Mutating a minibinder against a RiboL-PSP-HEPN domain-containing protein

The target, a RiboL-PSP-HEPN domain-containing protein from Chloroflexota, or possibly one domain of it: MSQVEIVRLEQRLNSLFKRVGELDADPELQAHWARYLCILVSGYLETAVREVYGGYAERTSSLRVARFVLQRLDGVQNANMERILQTAGAFDEQWRDQLKDITEGDLKDAVDSIVNNRNQIAHGRDTGISYSVVHDYYQRVTKVVRLLQEQCGPE

The starting minibinder, 94 residues long: MSARELAKAFRELARDYPDDDLIEVAESFERLREAESSGGDFSSPLIEFMDAQAKAYIKYRDKKKKGSKEFIRLFYEFIDYFIFLLDLQKERRR

A model of the two together, with the target as the first chain:
Amino acid sequence: MSQVEIVRLEQRLNSLFKRVGELDADPELQAHWARYLCILVSGYLETAVREVYGGYAERTSSLRVARFVLQRLDGVQNANMERILQTAGAFDEQWRDQLKDITEGDLKDAVDSIVNNRNQIAHGRDTGISYSVVHDYYQRVTKVVRLLQEQCGPE
Amino acid sequence: MSARELAKAFRELARDYPDDDLIEVAESFERLREAESSGGDFSSPLIEFMDAQAKAYIKYRDKKKKGSKEFIRLFYEFIDYFIFLLDLQKERRR
């Protein structure tokens, strides 16, 4: 269930990124697309965090315990790497440590940059982020989602 | 979802959770649909809709309002409509 939803979002985002990347549009429209895509990627990441850990809770615990976990996951927003590590650590400290080691560097930077740019857009700032930068960040964010899925195990 | 189903779903959401930003998403979407169906350039209405959507999404995520799960789901359903518009632009340029 949760893995199917993540795959659907990724397929849609992959298709949208491809089409935006093929545009021969004026710079203003390209800048709007880059900002819009950044928001979509941040939301994809938040959704993926909820779906991966929520799915784990649903298949490994009782209905009432899983419901409590899902309510706690609804409180996770602006899912930068620190918050993702805190979420993983709430389940298992080794999960936090392993993720921290693997994501340190380029993966952490991509996640945090997406969230930081999303927050700047929320405050009315034009970040100047380009399509190519957002696309690169998205590709790295999908790798982080894979790591979460691998750690929580198959459904 | 078809563009018509999306428009209906979002109007129902704005009715159930009245908010000026959700109303603007619904109205800007209608303006975009009208521009697209007329066969003319829809770049300006597209920008307006993207900006309205972004503003509403951020507000609903940051403030954890009721209806945010429904809105966030619809937010990603609009990706299919954007893919349609971009494909349409390609076809018209040939």
């Amino acid at each position: 269930m949760s893995q199917v939803e993540i795959v659907r979002l990724e397929q849609r985002l992959n298709s949208l990124f491809k089409r935006v990347g093929e545009l021969d549009a004026d710079p203003e429209l390209q800048a709007h697309w880059a900002r819009y895509l950044c928001i979509l990627v941040s939301g994809y990441l938040e959704t993926a965090v909820r779906e991966v850990y929520g799915g784990y809770a649903e298949r490994t615990s009782s209905l009432r315990v899983a419901r409590f976990v899902l309510q706690r996951l609804d409180g996770v927003q602006n899912a930068n790497m620190e918050r993702i590590l805190q979420t993983a650590g709430a389940f298992d400290e080794q999960w936090r440590d392993q993720l921290k080691d693997i994501t340190e560097g380029d993966l952490k930077d991509a996640v945090d940059s997406i969230v930081n740019n999303r927050n700047q857009i929320a405050h009315g700032r034009d970040t100047g982020i380009s399509y190519s930068v957002v696309h690169d960040y998205y590709q790295r964010v999908t790798k982080v989602v894979r790591l979460l899925q691998e750690q929580c195990g198959p459904e | 979802m078809s563009a018509r189903e999306l428009a209906k779903a979002f109007r129902e959401l704005a009715r159930d959770y009245p908010d000026d930003d959700l109303i603007e998403v619904a109205e800007s979407f209608e303006r975009l649909r009208e521009a697209e169906s007329s066969g003319g350039d829809f770049s300006s209405p597209l920008i307006e809709f993207m900006d309205a959507q972004a503003k509403a999404y951020i507000k609903y995520r940051d403030k954890k309002k009721k209806g945010s799960k429904e809105f966030i789901r619809l937010f990603y359903e609009f990706i299919d409509y954007f893919i349609f518009l971009l494909d349409l632009q390609k076809e018209r340029r040939r």

The site is mostly helical. Binder helices 3 and 4 cover a hydrophobic surface formed by target L16, W33, Y36, I39 and L40, bordered by charged residues including R12, R19, E22, E46, D74 and R118. All structures and binding effects described here are computed predictions, not experimental findings. Each step mutates the reference, which is the best design so far, and mutations carry forward only when a variant becomes the new reference.

1. How do M50->W and R93->N affect the thermodynamic favourability of binding? It is predicted to fall sharply. W50 still touches target H32, W33 and Y36, but binder L46, I47 and I79 lose contacts, suggesting that the bulky ring crowds the interface. N93 gives up only a faint contact with target D24.

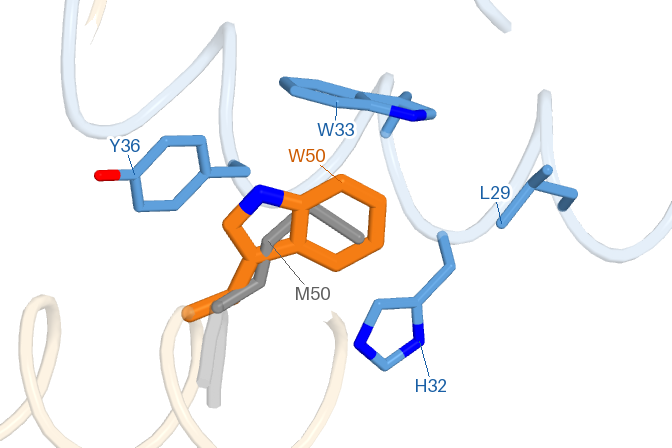
M50->W beside target L29, H32, W33 and Y36, with the old side chain gray, the new one orange and target residues blue. Only one of the repeated predictions is pictured each time, with dashes for its possible hydrogen bonds; a bond that most other predictions lack is treated as absent in the text.

2. D51->N with I58->K: keep or toss? Toss; predicted binding is far worse. I58 nestles among target I39, R118, I121 and A122, whereas lysine keeps only A122, perhaps because its charge is unwelcome near R118. Binder D62 loses its salt bridge to that arginine, and position 51 its hydrogen bond to target H32.

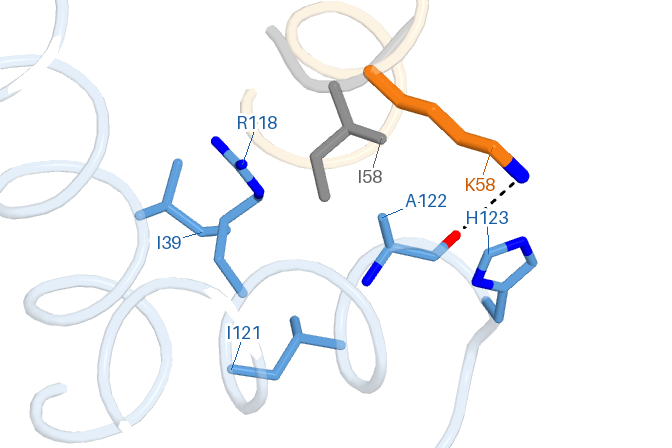
I58->K with target I39, R118, I121 and A122.

3. How would binding shift with I58->P and D80->E? It would likely weaken greatly. E80 preserves the salt bridge to target R12, so suspicion falls on proline, which retains only target A122 and may distort helix 3. The bridge from binder D62 to target R118 disappears again.

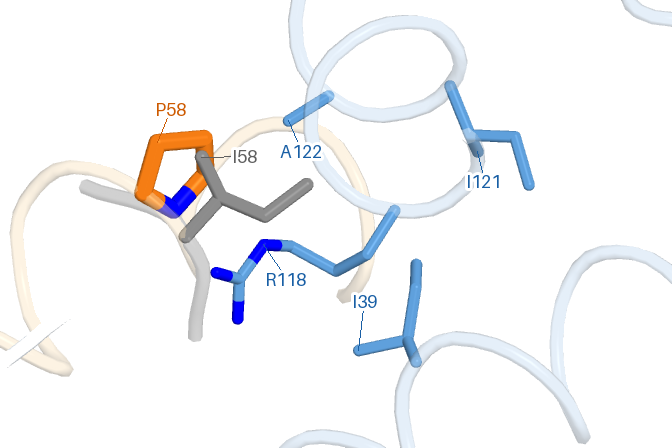
I58->P with target I39, R118, I121 and A122.

4. Do K64->S and K69->L strengthen binding? No, it is predicted to weaken. Leucine cannot replace the salt bridge from K69 to target D74. K64, in a loop, only grazes target G75 and Q77 in the reference, so the lost charge pair is the likelier cause.

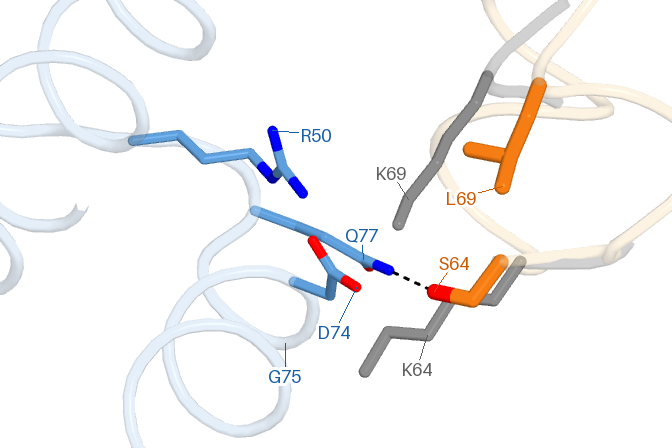
K69->L and K64->S near target R50, D74, G75 and Q77.

5. How does a variant with I79->Y and K90->R compare with the reference? It is modelled to bind much more weakly. R90 still pairs with target E22, but Y79 loses target L40 while keeping R12 and L16. Contacts along binder helix 3 also rearrange, as though tyrosine were too large for this space.

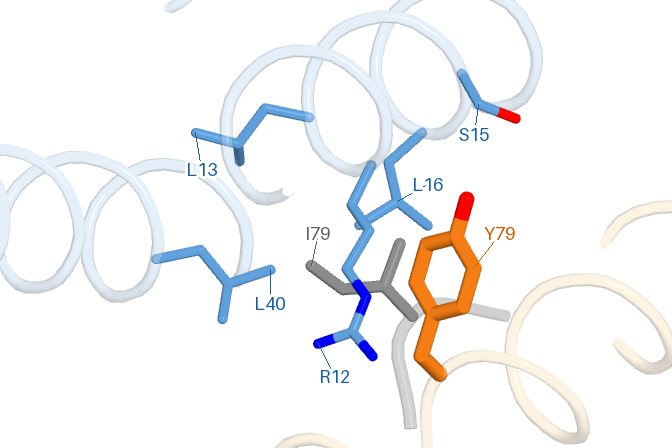
I79->Y among target R12, L16 and L40.

6. Are F82->N and R93->K expected to enhance or reduce affinity? They are expected to reduce it greatly. F82 lies against target W33 and Y36, and the small, polar asparagine reaches only W33. Binder Y76 also loses its hydrogen bonds to the target backbone. A new salt bridge from K93 to target D26 does not compensate.

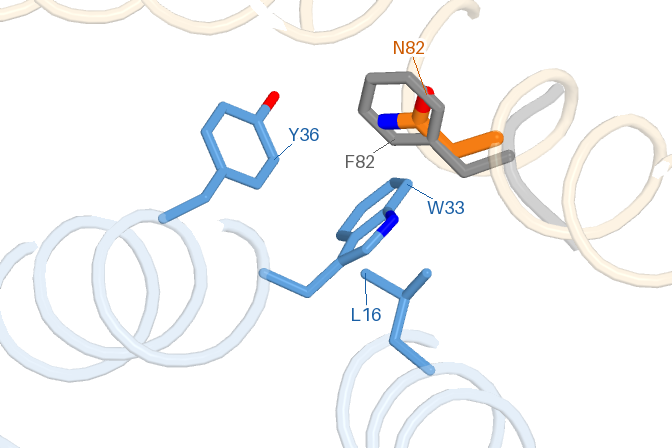
F82->N with target L16, W33 and Y36.

7. What do K69->H and D87->W do to the favourability of binding? It drops steeply in the prediction. The salt bridges from K69 to target D74 and from D87 to target R19 both vanish. Tryptophan rests against R19 but cannot balance its charge.

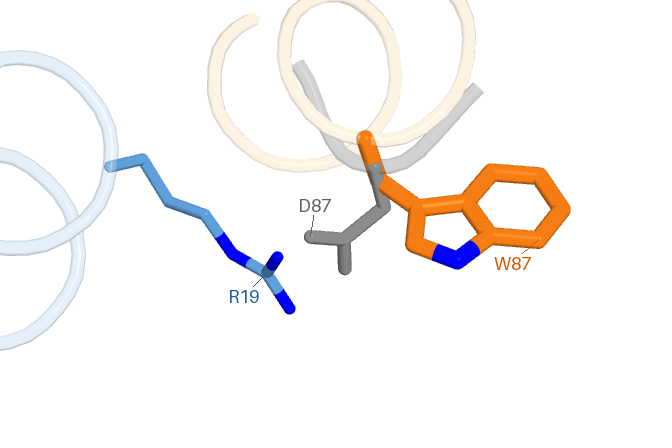
D87->W beside target R19.

8. Keep or toss A54->L with D87->N? Toss; computed binding worsens greatly. A54 only brushes target I39, while leucine engages Y36 and I39, possibly crowding them. N87 trades the salt bridge to target R19 for a hydrogen bond, and binder I83 loses touch with that arginine. Either mutation could be responsible.

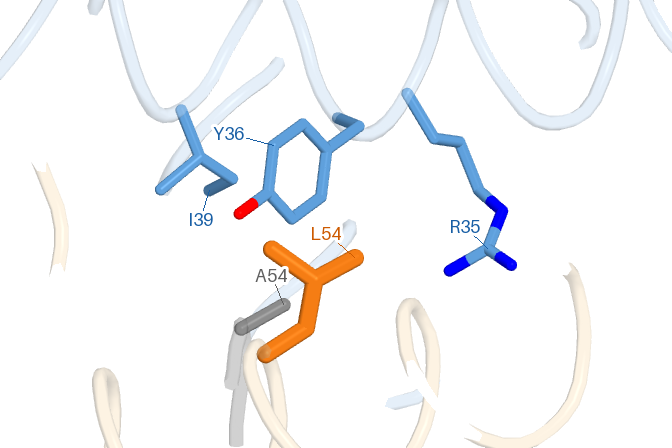
A54->L with target R35, Y36 and I39.

9. How would binding change if the binder took on R61->S and K90->P? It would probably become far weaker. R61 loses its salt bridge to target E46, and K90 its bridge to target E22. Serine finds a hydrogen bond to target R118, but the binder shifts on the site, and proline may also disturb helix 4.

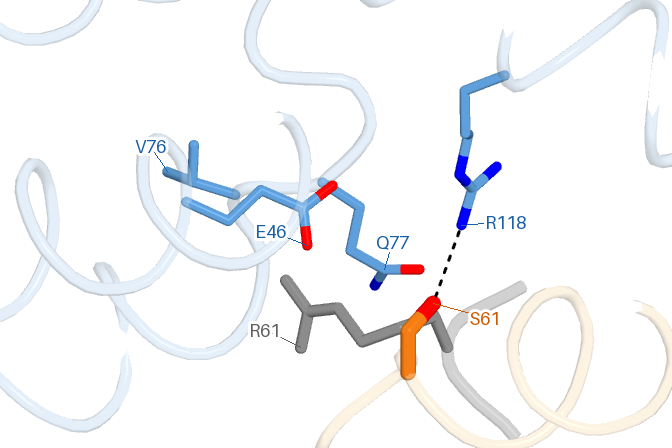
R61->S with target E46, V76, Q77 and R118.

10. Do S44->K and I58->L strengthen binding? Yes, predicted binding improves, and this variant becomes the reference. Like isoleucine, L58 sits among target I39, R118, I121 and A122, and position 44 has no lasting target contact before or after. The contacts do not explain the gain, though both new residues generally favour helices more than those they replace.

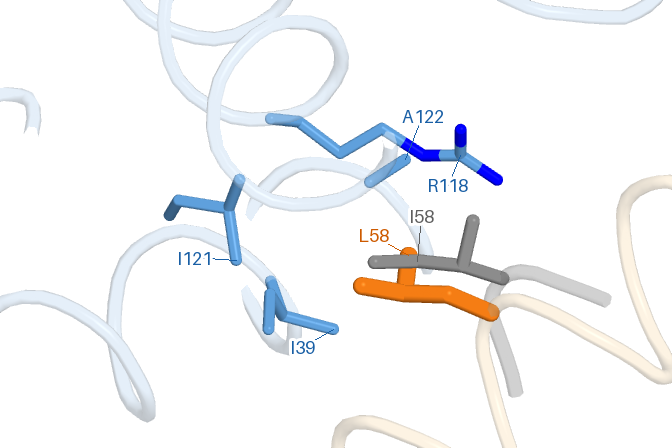
I58->L with target I39, R118, I121 and A122.

11. How does a variant with I79->L and L86->S bind relative to the reference? Far more weakly, by prediction. L79 keeps target R12, L16 and L40, but S86 loses target W33 and hardly reaches R19 and L23. Binder Y76 loosens too. The missing hydrophobic bulk at 86 is the likelier cause.

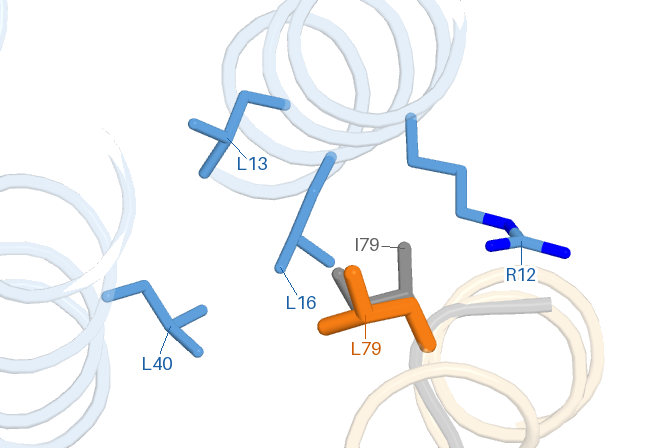
I79->L among target R12, L13, L16 and L40.

12. Should M50->L with I83->A raise or lower affinity? It is expected to lower it. L50 holds target W33 and Y36 but releases H32. Alanine at 83 keeps target R19 while falling short of S15 and L16, probably leaving a gap beneath helix 4.

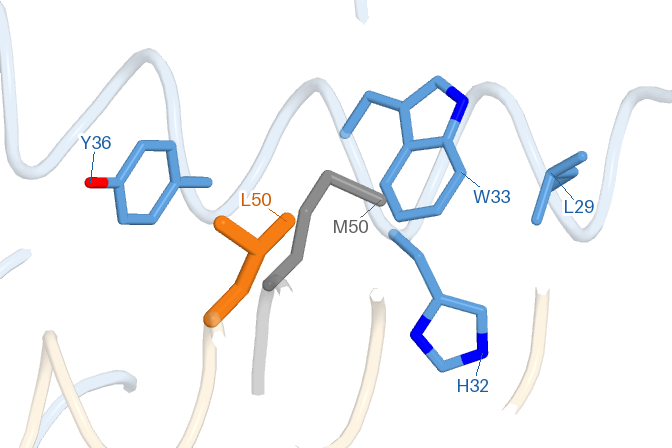
M50->L with target L29, H32, W33 and Y36.

13. How is the favourability of binding affected by I47->K and A54->G? It is predicted to go down. I47 spans target E28, L29 and H32, whereas lysine keeps only H32. Glycine preserves alanine's faint contacts with target Y36 and I39, but may make helix 3 less stable.

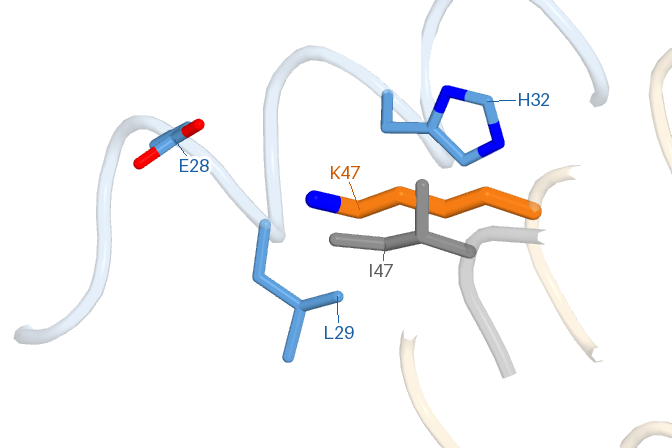
I47->K beside target E28, L29 and H32.

14. M50->L with F82->L: keep or toss? Keep; predicted binding improves, and both join K44 and L58 in the new reference. L82 retains target W33 and Y36 and reaches L16, which binder I83 releases. L50 again lets go of target H32, while binder I47 gains target W33. The leucines may fit this aromatic patch better together, though neither is tested alone. Their success also points to I83->A as the likelier problem in step 12.

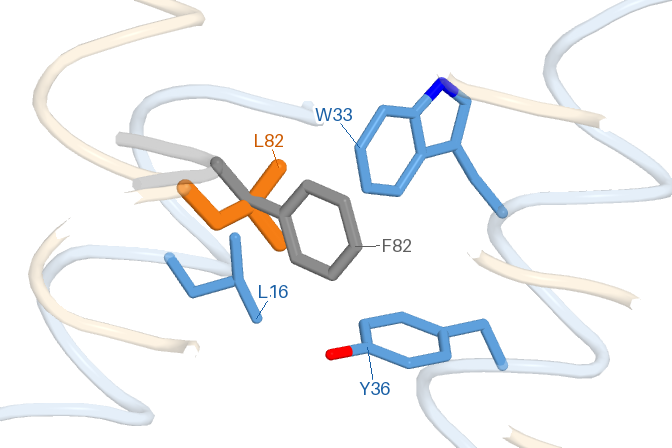
F82->L with target L16, W33 and Y36.

15. How would binding shift with L58->G and F75->R? It would likely weaken. Glycine all but empties the space L58 fills, and R75 keeps target L40 but loses Y36 and I39, plausibly because a charged side chain suits that surface poorly. The salt bridges of binder R61 and D62 also break.

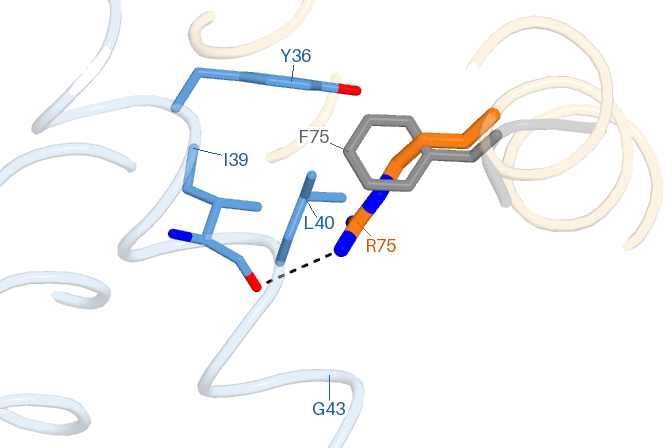
F75->R with target Y36, I39, L40 and G43.

16. Do L50->V and K64->L strengthen binding? No, modelled binding gets weaker. Valine still meets target W33 and Y36, but is shorter and less suited to a helix. L64 exchanges a hydrogen bond to the backbone of target D74 for one from its own backbone to target Q77. The contacts offer no clear explanation.

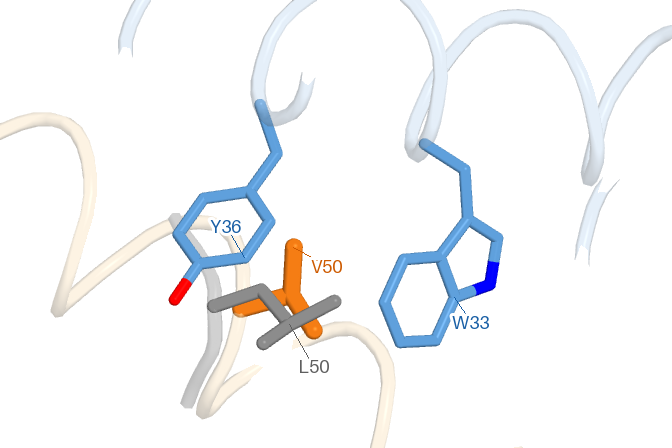
L50->V beside target W33 and Y36.

17. How does a variant with K64->A and I79->V compare with the reference? It is predicted to bind about as well, so the reference stays. V79 keeps target R12, L16 and L40, while A64 loses target D74 and Q77. These loop contacts seem dispensable, although gains by binder L46, I47 and L50 may mask a cost.

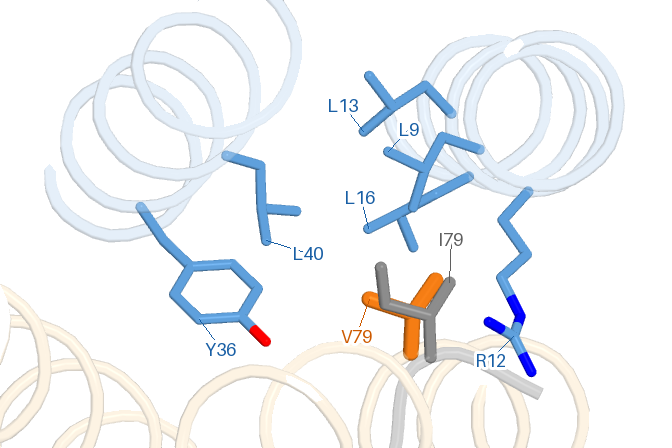
I79->V among target R12, L16 and L40.

18. Are I79->V and L86->W expected to enhance or reduce affinity? A large reduction is expected. W86 adds a contact with target E22 and a hydrogen bond to the backbone of target R19, but loses target W33. V79 now touches only target L40. Since valine is tolerated in step 17, the bulky tryptophan probably unseats helix 4.

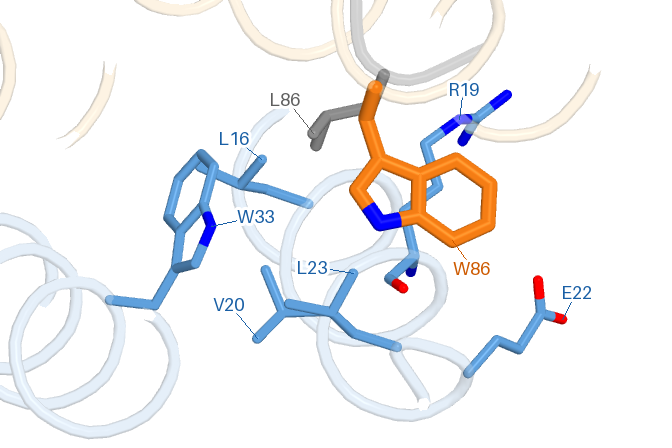
L86->W with target R19, E22, L23 and W33.

The best design overall comes from step 14, carries S44->K, M50->L, I58->L and F82->L, and is predicted to bind better than the start: MSARELAKAFRELARDYPDDDLIEVAESFERLREAESSGGDFSKPLIEFLDAQAKAYLKYRDKKKKGSKEFIRLFYEFIDYLIFLLDLQKERRR

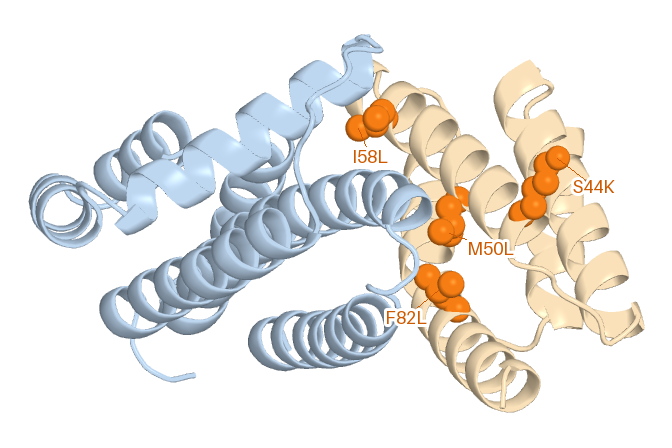
The final complex, with the target pale blue, the binder pale orange and the side chains changed from the start as orange spheres.

What does this target want from a binder? The predictions favour medium-sized hydrophobic side chains through the centre. These include leucines at binder positions 50 and 82 against target W33 and Y36, at 58 against target I39, R118, I121 and A122, and at 86 against target L23 and W33. Binder I47, F75, I79 and I83 complete this surface, with valine tolerated at 79. Binder Y76, never mutated here, hydrogen bonds to the target backbone.

Around the edge, the predictions favour complementary charges: binder R61, K69 and K90 facing target E46, D74 and E22, and binder D62, D80 and D87 facing target R118, R12 and R19. The K69 pairing is less certain, as it is absent from the final model.

They disfavour larger aromatic residues at binder positions 50, 79 and 86, charged or small residues in place of the central hydrophobic ones, and proline or glycine in the contacting helices. Because every step changes two residues, these preferences for single positions remain inferences.